The target is an EndoU domain-containing protein from the Pseudomonas aeruginosa group.

Target sequence: MGRFGLWVGKGGQAAKATPSADSLINLASNQRTQHILLGDATGGGHLWPGASGKTAFPASWNGDKVMHNVSDLATDPKASWIQLTGKPGAQFTTKGKPVRWAVEGGRDGVNIRVIVEPHGEGIITAY

Starting binder sequence: MKEEDDDEEEKLEEELEKLMEEFDDRFEELTILDVSSEEWAILTAMRAILLAQLDTGNLKKFKKSLEEFEKIYDELIKKKQ

Backbone model:
Amino acid sequence: MGRFGLWVGKGGQAAKATPSADSLINLASNQRTQHILLGDATGGGHLWPGASGKTAFPASWNGDKVMHNVSDLATDPKASWIQLTGKPGAQFTTKGKPVRWAVEGGRDGVNIRVIVEPHGEGIITAY
Amino acid sequence: MKEEDDDEEEKLEEELEKLMEEFDDRFEELTILDVSSEEWAILTAMRAILLAQLDTGNLKKFKKSLEEFEKIYDELIKKKQ
């Protein structure tokens, strides 16, 4: 390759850095990462074996792998995108909260769902 | 017809918007619950039905559909907690 590779999630150009084939990405905040993997007062806890009463990502997925698959799916324009709040096409609800979307798709043969606020915090949770 | 008909239609539209705002808040709570794909499909279909009924202004159908959603919501909250 004679040019700088692009490491972008699906849906755009993130940077002009040389791609790293072994790089794992995490587009979620630290707080949302903790929620998804370990849980908090609002729920979560999906890193194997899972919090009590929660589903878990495969045992073969460590935390970095979970967040990579979540992040890759959350930026995949070919995934299933379903608007969950607000009027169709809105960026914010009538109360001014960022609209939430569900993104669903497979990674490594496992179907996952990511909840995203495109005009808010980004990745909210996954399971 | 009388001006009273305009006032009643305006009240109905306000009620529908208020009910939809309350629904959005409850549905937002469901976005972080760990529900099955089947449960999720039912919930998103019910949301689509409520949006269509809001667009047509049919308050009776909207309220009936919202009652059905609230039953499912209550069962999901109890089951998942």

All structures and binding outcomes described here are computational predictions, not measurements.

Round 1 combines D24A and L33M, and the binder is predicted to bind far worse. In the parent sequence, Asp24 on the first helix lies against the target's Thr85 and hydrogen bonds to the backbone of Gly86, which alanine's side chain cannot do. Leu33, in the following loop, bonds to the target's Tyr127 through its backbone, which methionine could still offer. Asp24 is therefore the likelier loss, but the mutant has no reliable pose to confirm it.

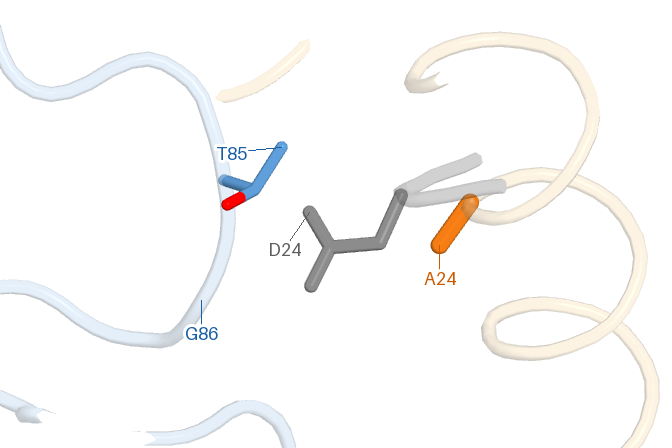
D24A beside the target's Thr85 and Gly86, with the old side chain in gray, the new one in orange and target residues in blue. Dashes in these pictures mark polar contacts in a single prediction; the text counts only contacts that most of the models share.

Round 2 tries D25S with D34Y, and computed binding drops sharply. The binder's Asp25 forms salt bridges with the target's Lys95 and Lys97, while Asp34 rests against His46 and hydrogen bonds to Thr55. Serine gives up the charge, and tyrosine may be too bulky for the loop. Neither explanation can be checked, since the mutant's placement is uncertain.

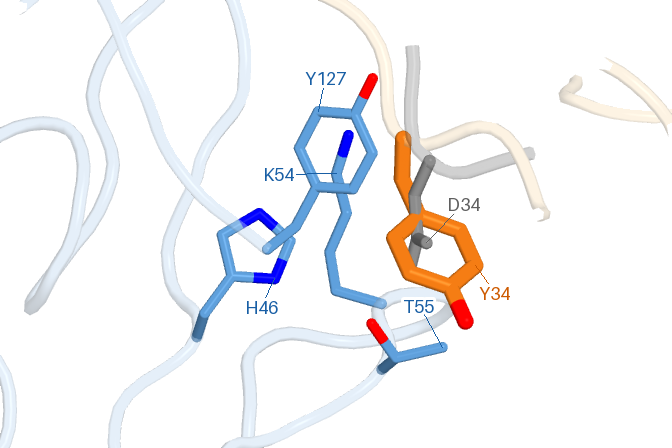
D34Y laid onto the earlier design's pose, near the target's His46, Lys54, Thr55 and Tyr127.

With F27W and R47K in round 3, predicted affinity is lower. The binder's Phe27 sits against the target's Leu84, and Arg47, on the second helix, hydrogen bonds to the target backbone from Gln83 to Gly86. Lysine keeps the charge but lacks arginine's broad fan of donors, and tryptophan needs more room than phenylalanine. No dependable pose emerges, and either mutation could be responsible.

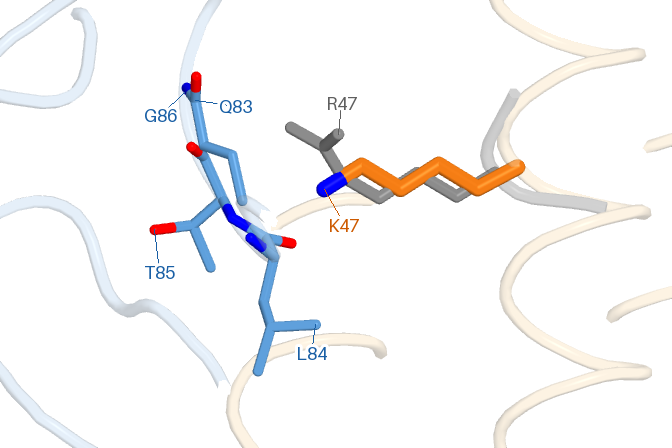
R47K laid onto the earlier design's pose, beside the target's Gln83, Leu84, Thr85 and Gly86.

Round 4 makes the single mutation M20Y, and computed binding goes up. Met20, on the binder's first helix, has no lasting contact with the target. Tyrosine leans on the target's Lys87 and hydrogen bonds to the backbone of Gly86 and Lys87. A rigid ring tipped with a hydroxyl seems well suited to this loop, outweighing a lost bond between the binder's Trp40 and the target's Glu104. This design becomes the parent sequence.

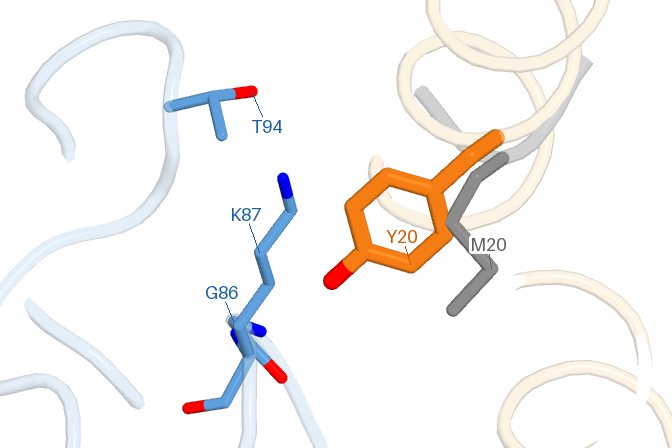
M20Y with the target's Gly86, Lys87 and Thr94.

Round 5 brings I32E and S37N, and the result is predicted to bind worse. The binder's Ile32 only grazes the target's Thr42, Arg100, Ile124 and Thr125, whereas glutamate forms a salt bridge with Arg100. At binder position 37, asparagine bonds to the target's Arg113 just as serine does. These contacts do not explain the decline, and they show that an extra salt bridge need not improve a prediction.

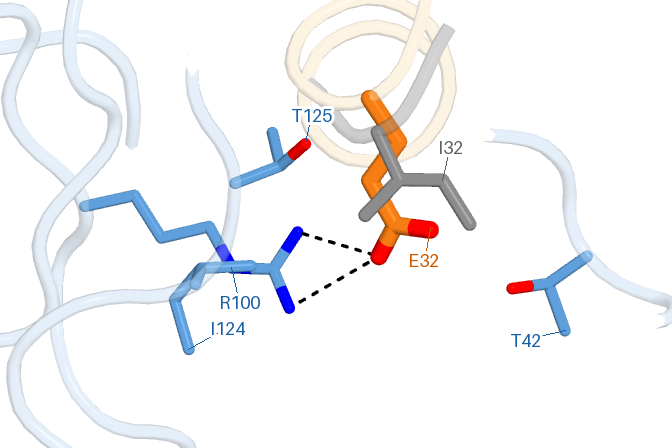
I32E among the target's Thr42, Arg100, Ile124 and Thr125.

In round 6, E21D and W40F together give higher predicted affinity. Asp21 keeps the hydrogen bond that Glu21 makes to the target's Thr94. On the binder's second helix, Trp40 touches the target's Leu84 and Arg113, while Phe40 also reaches Ile82, Ala102 and Glu104. The smaller ring may settle more fully onto these strands, although its effect is not separated from that of E21D. Both mutations enter the parent sequence.

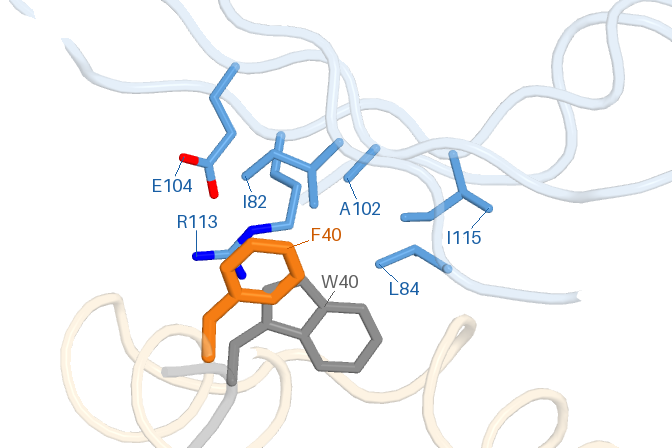
W40F against the target's Ile82, Leu84, Ala102, Glu104, Arg113 and Ile115.

Round 7 pairs F27A with R47Y, and computed binding falls steeply, leaving no trustworthy pose. Alanine removes the ring that covers the target's Leu84, and tyrosine's hydroxyl is unlikely to replace Arg47's bonds to the backbone of Gln83, Leu84 and Gly86. Both mutations affect the same stretch of the target, so their shares of the loss are unknown.

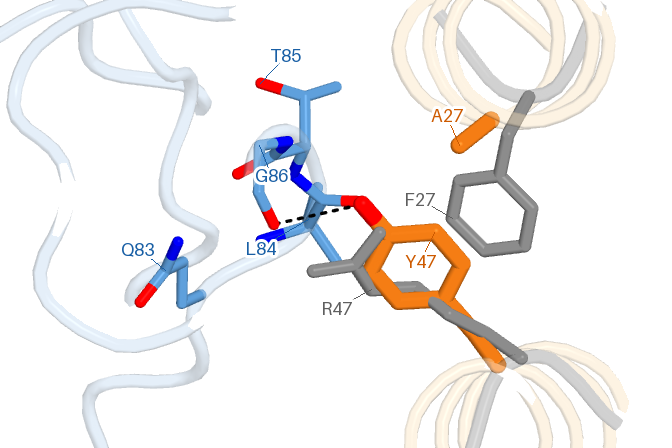
R47Y and F27A around the target's Gln83, Leu84, Thr85 and Gly86.

The mutations in round 8 are T31M and S36W, and predicted affinity is much lower. The binder's Thr31 nestles against the target's Leu84 and Arg100 and hydrogen bonds to the latter, while Ser36 just brushes Arg113. Both replacements are larger and lack a hydroxyl. Crowding or a lost hydrogen bond is plausible, but the complex is too uncertain to tell.

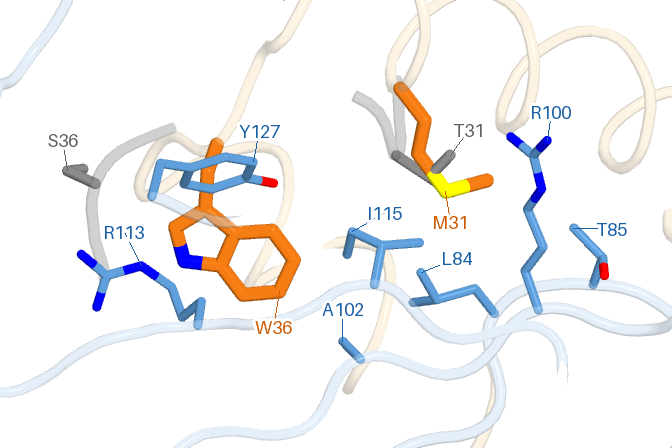
T31M and S36W near the target's Leu84, Arg100, Arg113 and Tyr127.

Round 9 tests F40L alone, and the binder is predicted to bind worse. Leucine keeps the contact with the target's Arg113 but loses Ile82, Leu84, Ala102 and Glu104. Being hydrophobic is evidently not enough here: phenylalanine's flat ring probably spans a surface that leucine cannot cover.

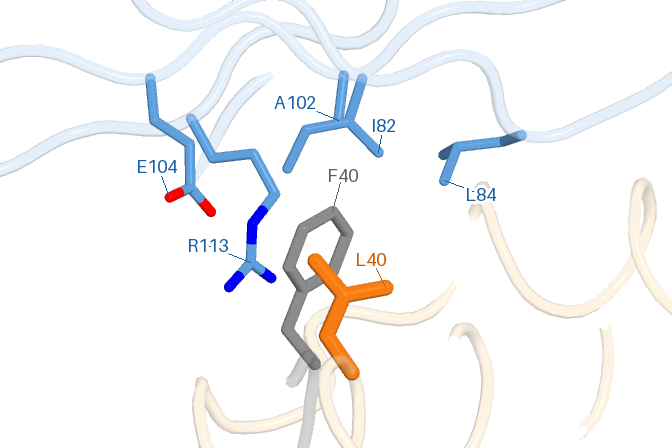
F40L facing the target's Ile82, Leu84, Ala102, Glu104 and Arg113.

Computed binding goes down a long way in round 10, which combines E17D and S37N. Asp17 preserves the salt bridge to the target's Lys87, and Asn37 hydrogen bonds to Arg113, which Ser37 now only skims. Elsewhere, the binder's Asp25 and Glu28 lose their salt bridges to the target's Lys97 and Arg100, respectively, suggesting a shift along the first helix. S37N has now appeared in two designs with poorer predictions, but never alone.

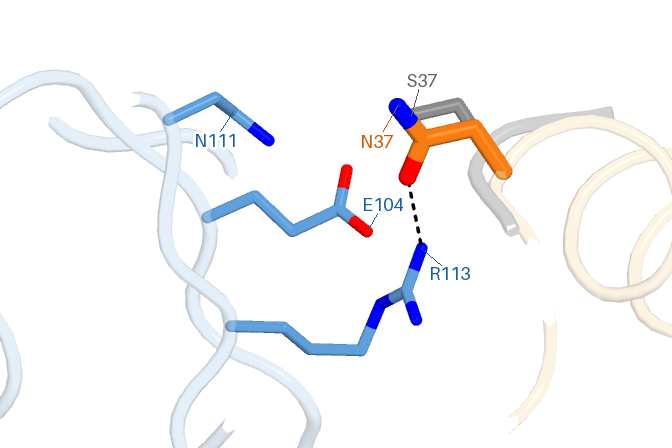
S37N beside the target's Glu104, Asn111 and Arg113.

Round 11 isolates F27A, and predicted affinity is far lower. Where phenylalanine lies firmly against the target's Leu84, alanine hardly reaches Leu84 or Thr85, and the binder's Asp25 also loses its salt bridge to Lys97. The ring probably both shields the leucine and steadies the helix. Its removal could by itself account for the large drop in round 7.

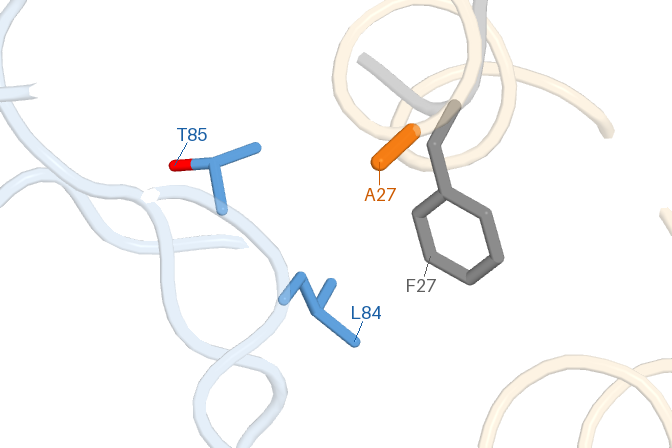
F27A next to the target's Leu84 and Thr85.

In round 12, L43F and E75A yield a design predicted to bind much worse. Neither position, on the binder's second and third helices, holds a contact with the target before or after. Yet the binder's Phe27 comes away from the target's Leu84, Glu28 from Thr85, and Asp34 from Tyr127. The effect appears indirect, perhaps through altered packing between the binder's helices.

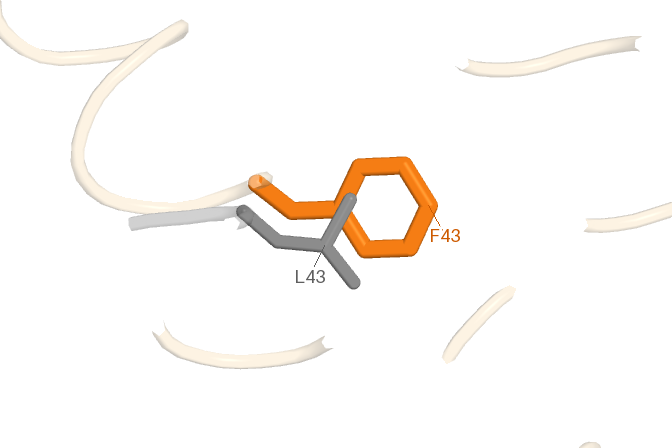
L43F, with no target residue close enough to be drawn.

Round 13 introduces Y20E, and computed binding goes down markedly. Glutamate might seem a natural partner for the target's Lys87, but it makes only glancing contact, and tyrosine's bonds to the backbone of Gly86 and Lys87 disappear. Those backbone bonds and the ring's packing apparently matter more than an opposite charge nearby.

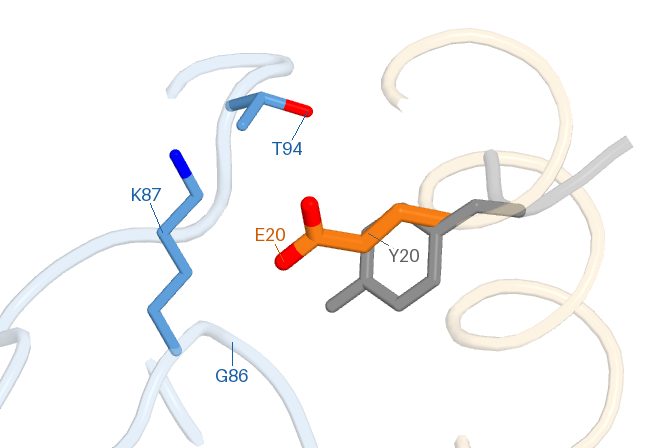
Y20E with the target's Gly86, Lys87 and Thr94.

E28D and L51A, in round 14, leave predicted affinity much lower. The binder's Glu28 touches the target's Thr85 and forms salt bridges with Lys97 and Arg100, despite the like charge of Glu117 close by. Leu51, on the second helix, rests on the target's Pro88. Both mutations shorten a side chain and may put its partners out of reach, though no reliable pose is available to show this.

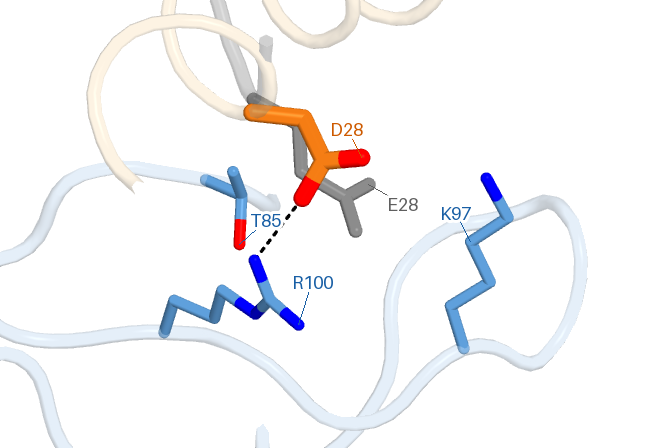
E28D near the target's Thr85, Lys97 and Arg100.

Round 15 combines Y20R with F40K, and the binder is predicted to bind far worse. Flexible, positive side chains replace the rings that lie against the target's Lys87 and Arg113, and Lys40 would also face the hydrophobic Ile82 and Leu84. Repulsion and lost packing are reasonable guesses, as the mutant cannot be placed with confidence.

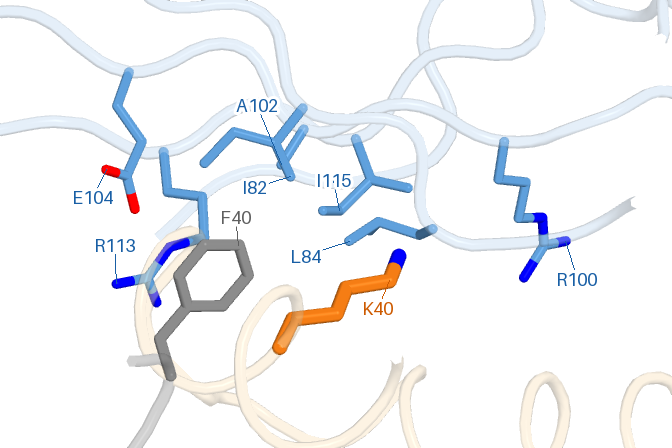
F40K laid onto the earlier design's pose, facing the target's Ile82, Leu84, Ala102, Glu104 and Arg113.

With E17N and Y20I in round 16, computed binding falls substantially. Asparagine loses Glu17's salt bridge to the target's Lys87, and isoleucine keeps none of Tyr20's contacts with Gly86 and Lys87. The two losses cannot be separated, but the result fits the view that binder position 20 benefits from tyrosine's combination of reach and hydrogen bonding.

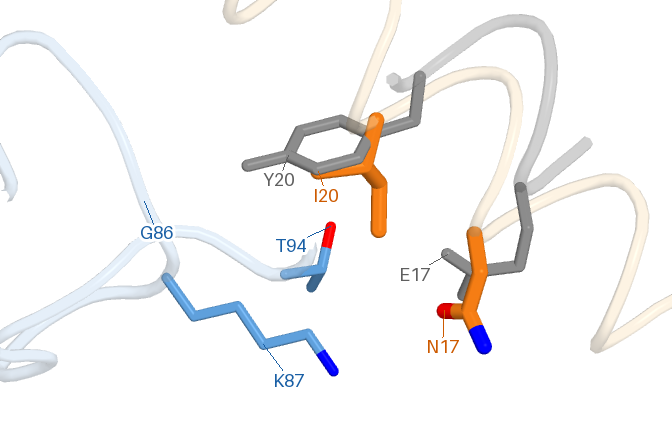
Y20I and E17N near the target's Gly86, Lys87 and Thr94.

Round 17 changes the binder's loop with L33F and D34S, and predicted affinity is higher. Phe33 only brushes the target's Thr42 and Tyr127, without Leu33's backbone bond to Tyr127. Ser34 stays against Tyr127 but gives up Asp34's contact with His46 and its bonds to Thr55. These losses do not explain the gain; the loop may simply sit more comfortably. Both mutations are kept.

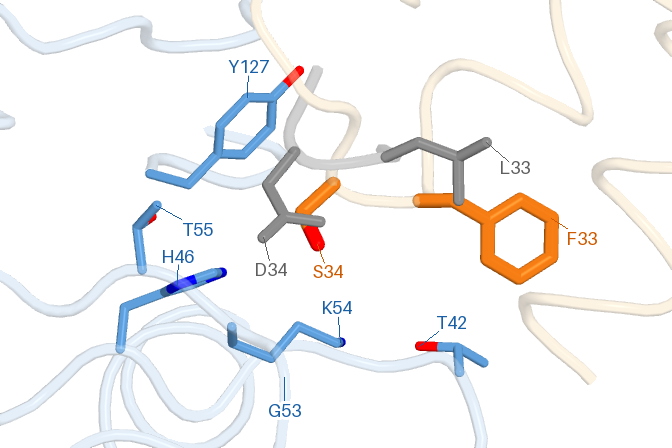
D34S and L33F near the target's Thr42, His46, Thr55 and Tyr127.

The best design overall comes from round 17 and carries M20Y, E21D, L33F, D34S and W40F. It has a confidently modelled interface and is predicted to bind far better than the starting binder.

Final binder sequence: MKEEDDDEEEKLEEELEKLYDEFDDRFEELTIFSVSSEEFAILTAMRAILLAQLDTGNLKKFKKSLEEFEKIYDELIKKKQ

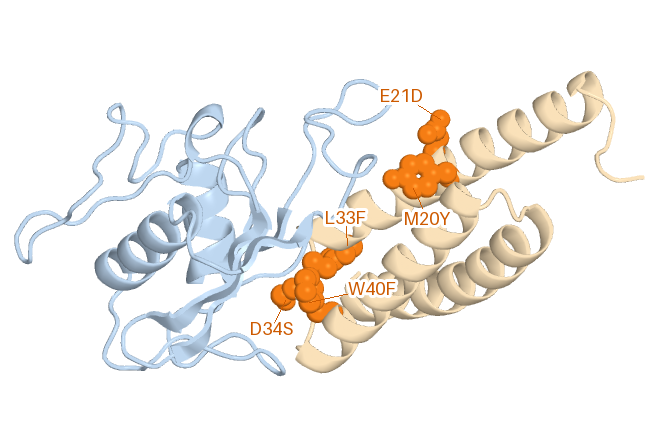
The whole final complex, with the target in pale blue, the binder in pale orange and the side chains that differ from the start as orange spheres.

The predictions favor a binder that grips the target from Ile82 to Pro88 and covers the adjoining strands. Single mutations give the clearest support to aromatic side chains: Tyr20 to bond with the target's Gly86 backbone and lie on Lys87, Phe27 to cover Leu84, and Phe40 to span Ile82, Leu84, Ala102 and Arg113.

Other preferences are less certain because they rest on paired mutations. On the binder, they are arginine at 47 and aspartate at 24 for bonds to the target backbone, threonine at 31 for Arg100, and leucine at 51 for Pro88. Acidic side chains at binder positions 21, 25 and 28 meet the target's Thr94, Lys95 and Lys97, and the best loop combines Phe33 with a small Ser34 beside the target's Tyr127.

The predictions argue against trading the rings at binder positions 20, 27 and 40 for aliphatic or charged side chains, and against adding a charge merely because an opposite one is near. They also suggest caution with bulkier residues at 31, 36 and 43, and with mutations away from the interface, which can still disturb it.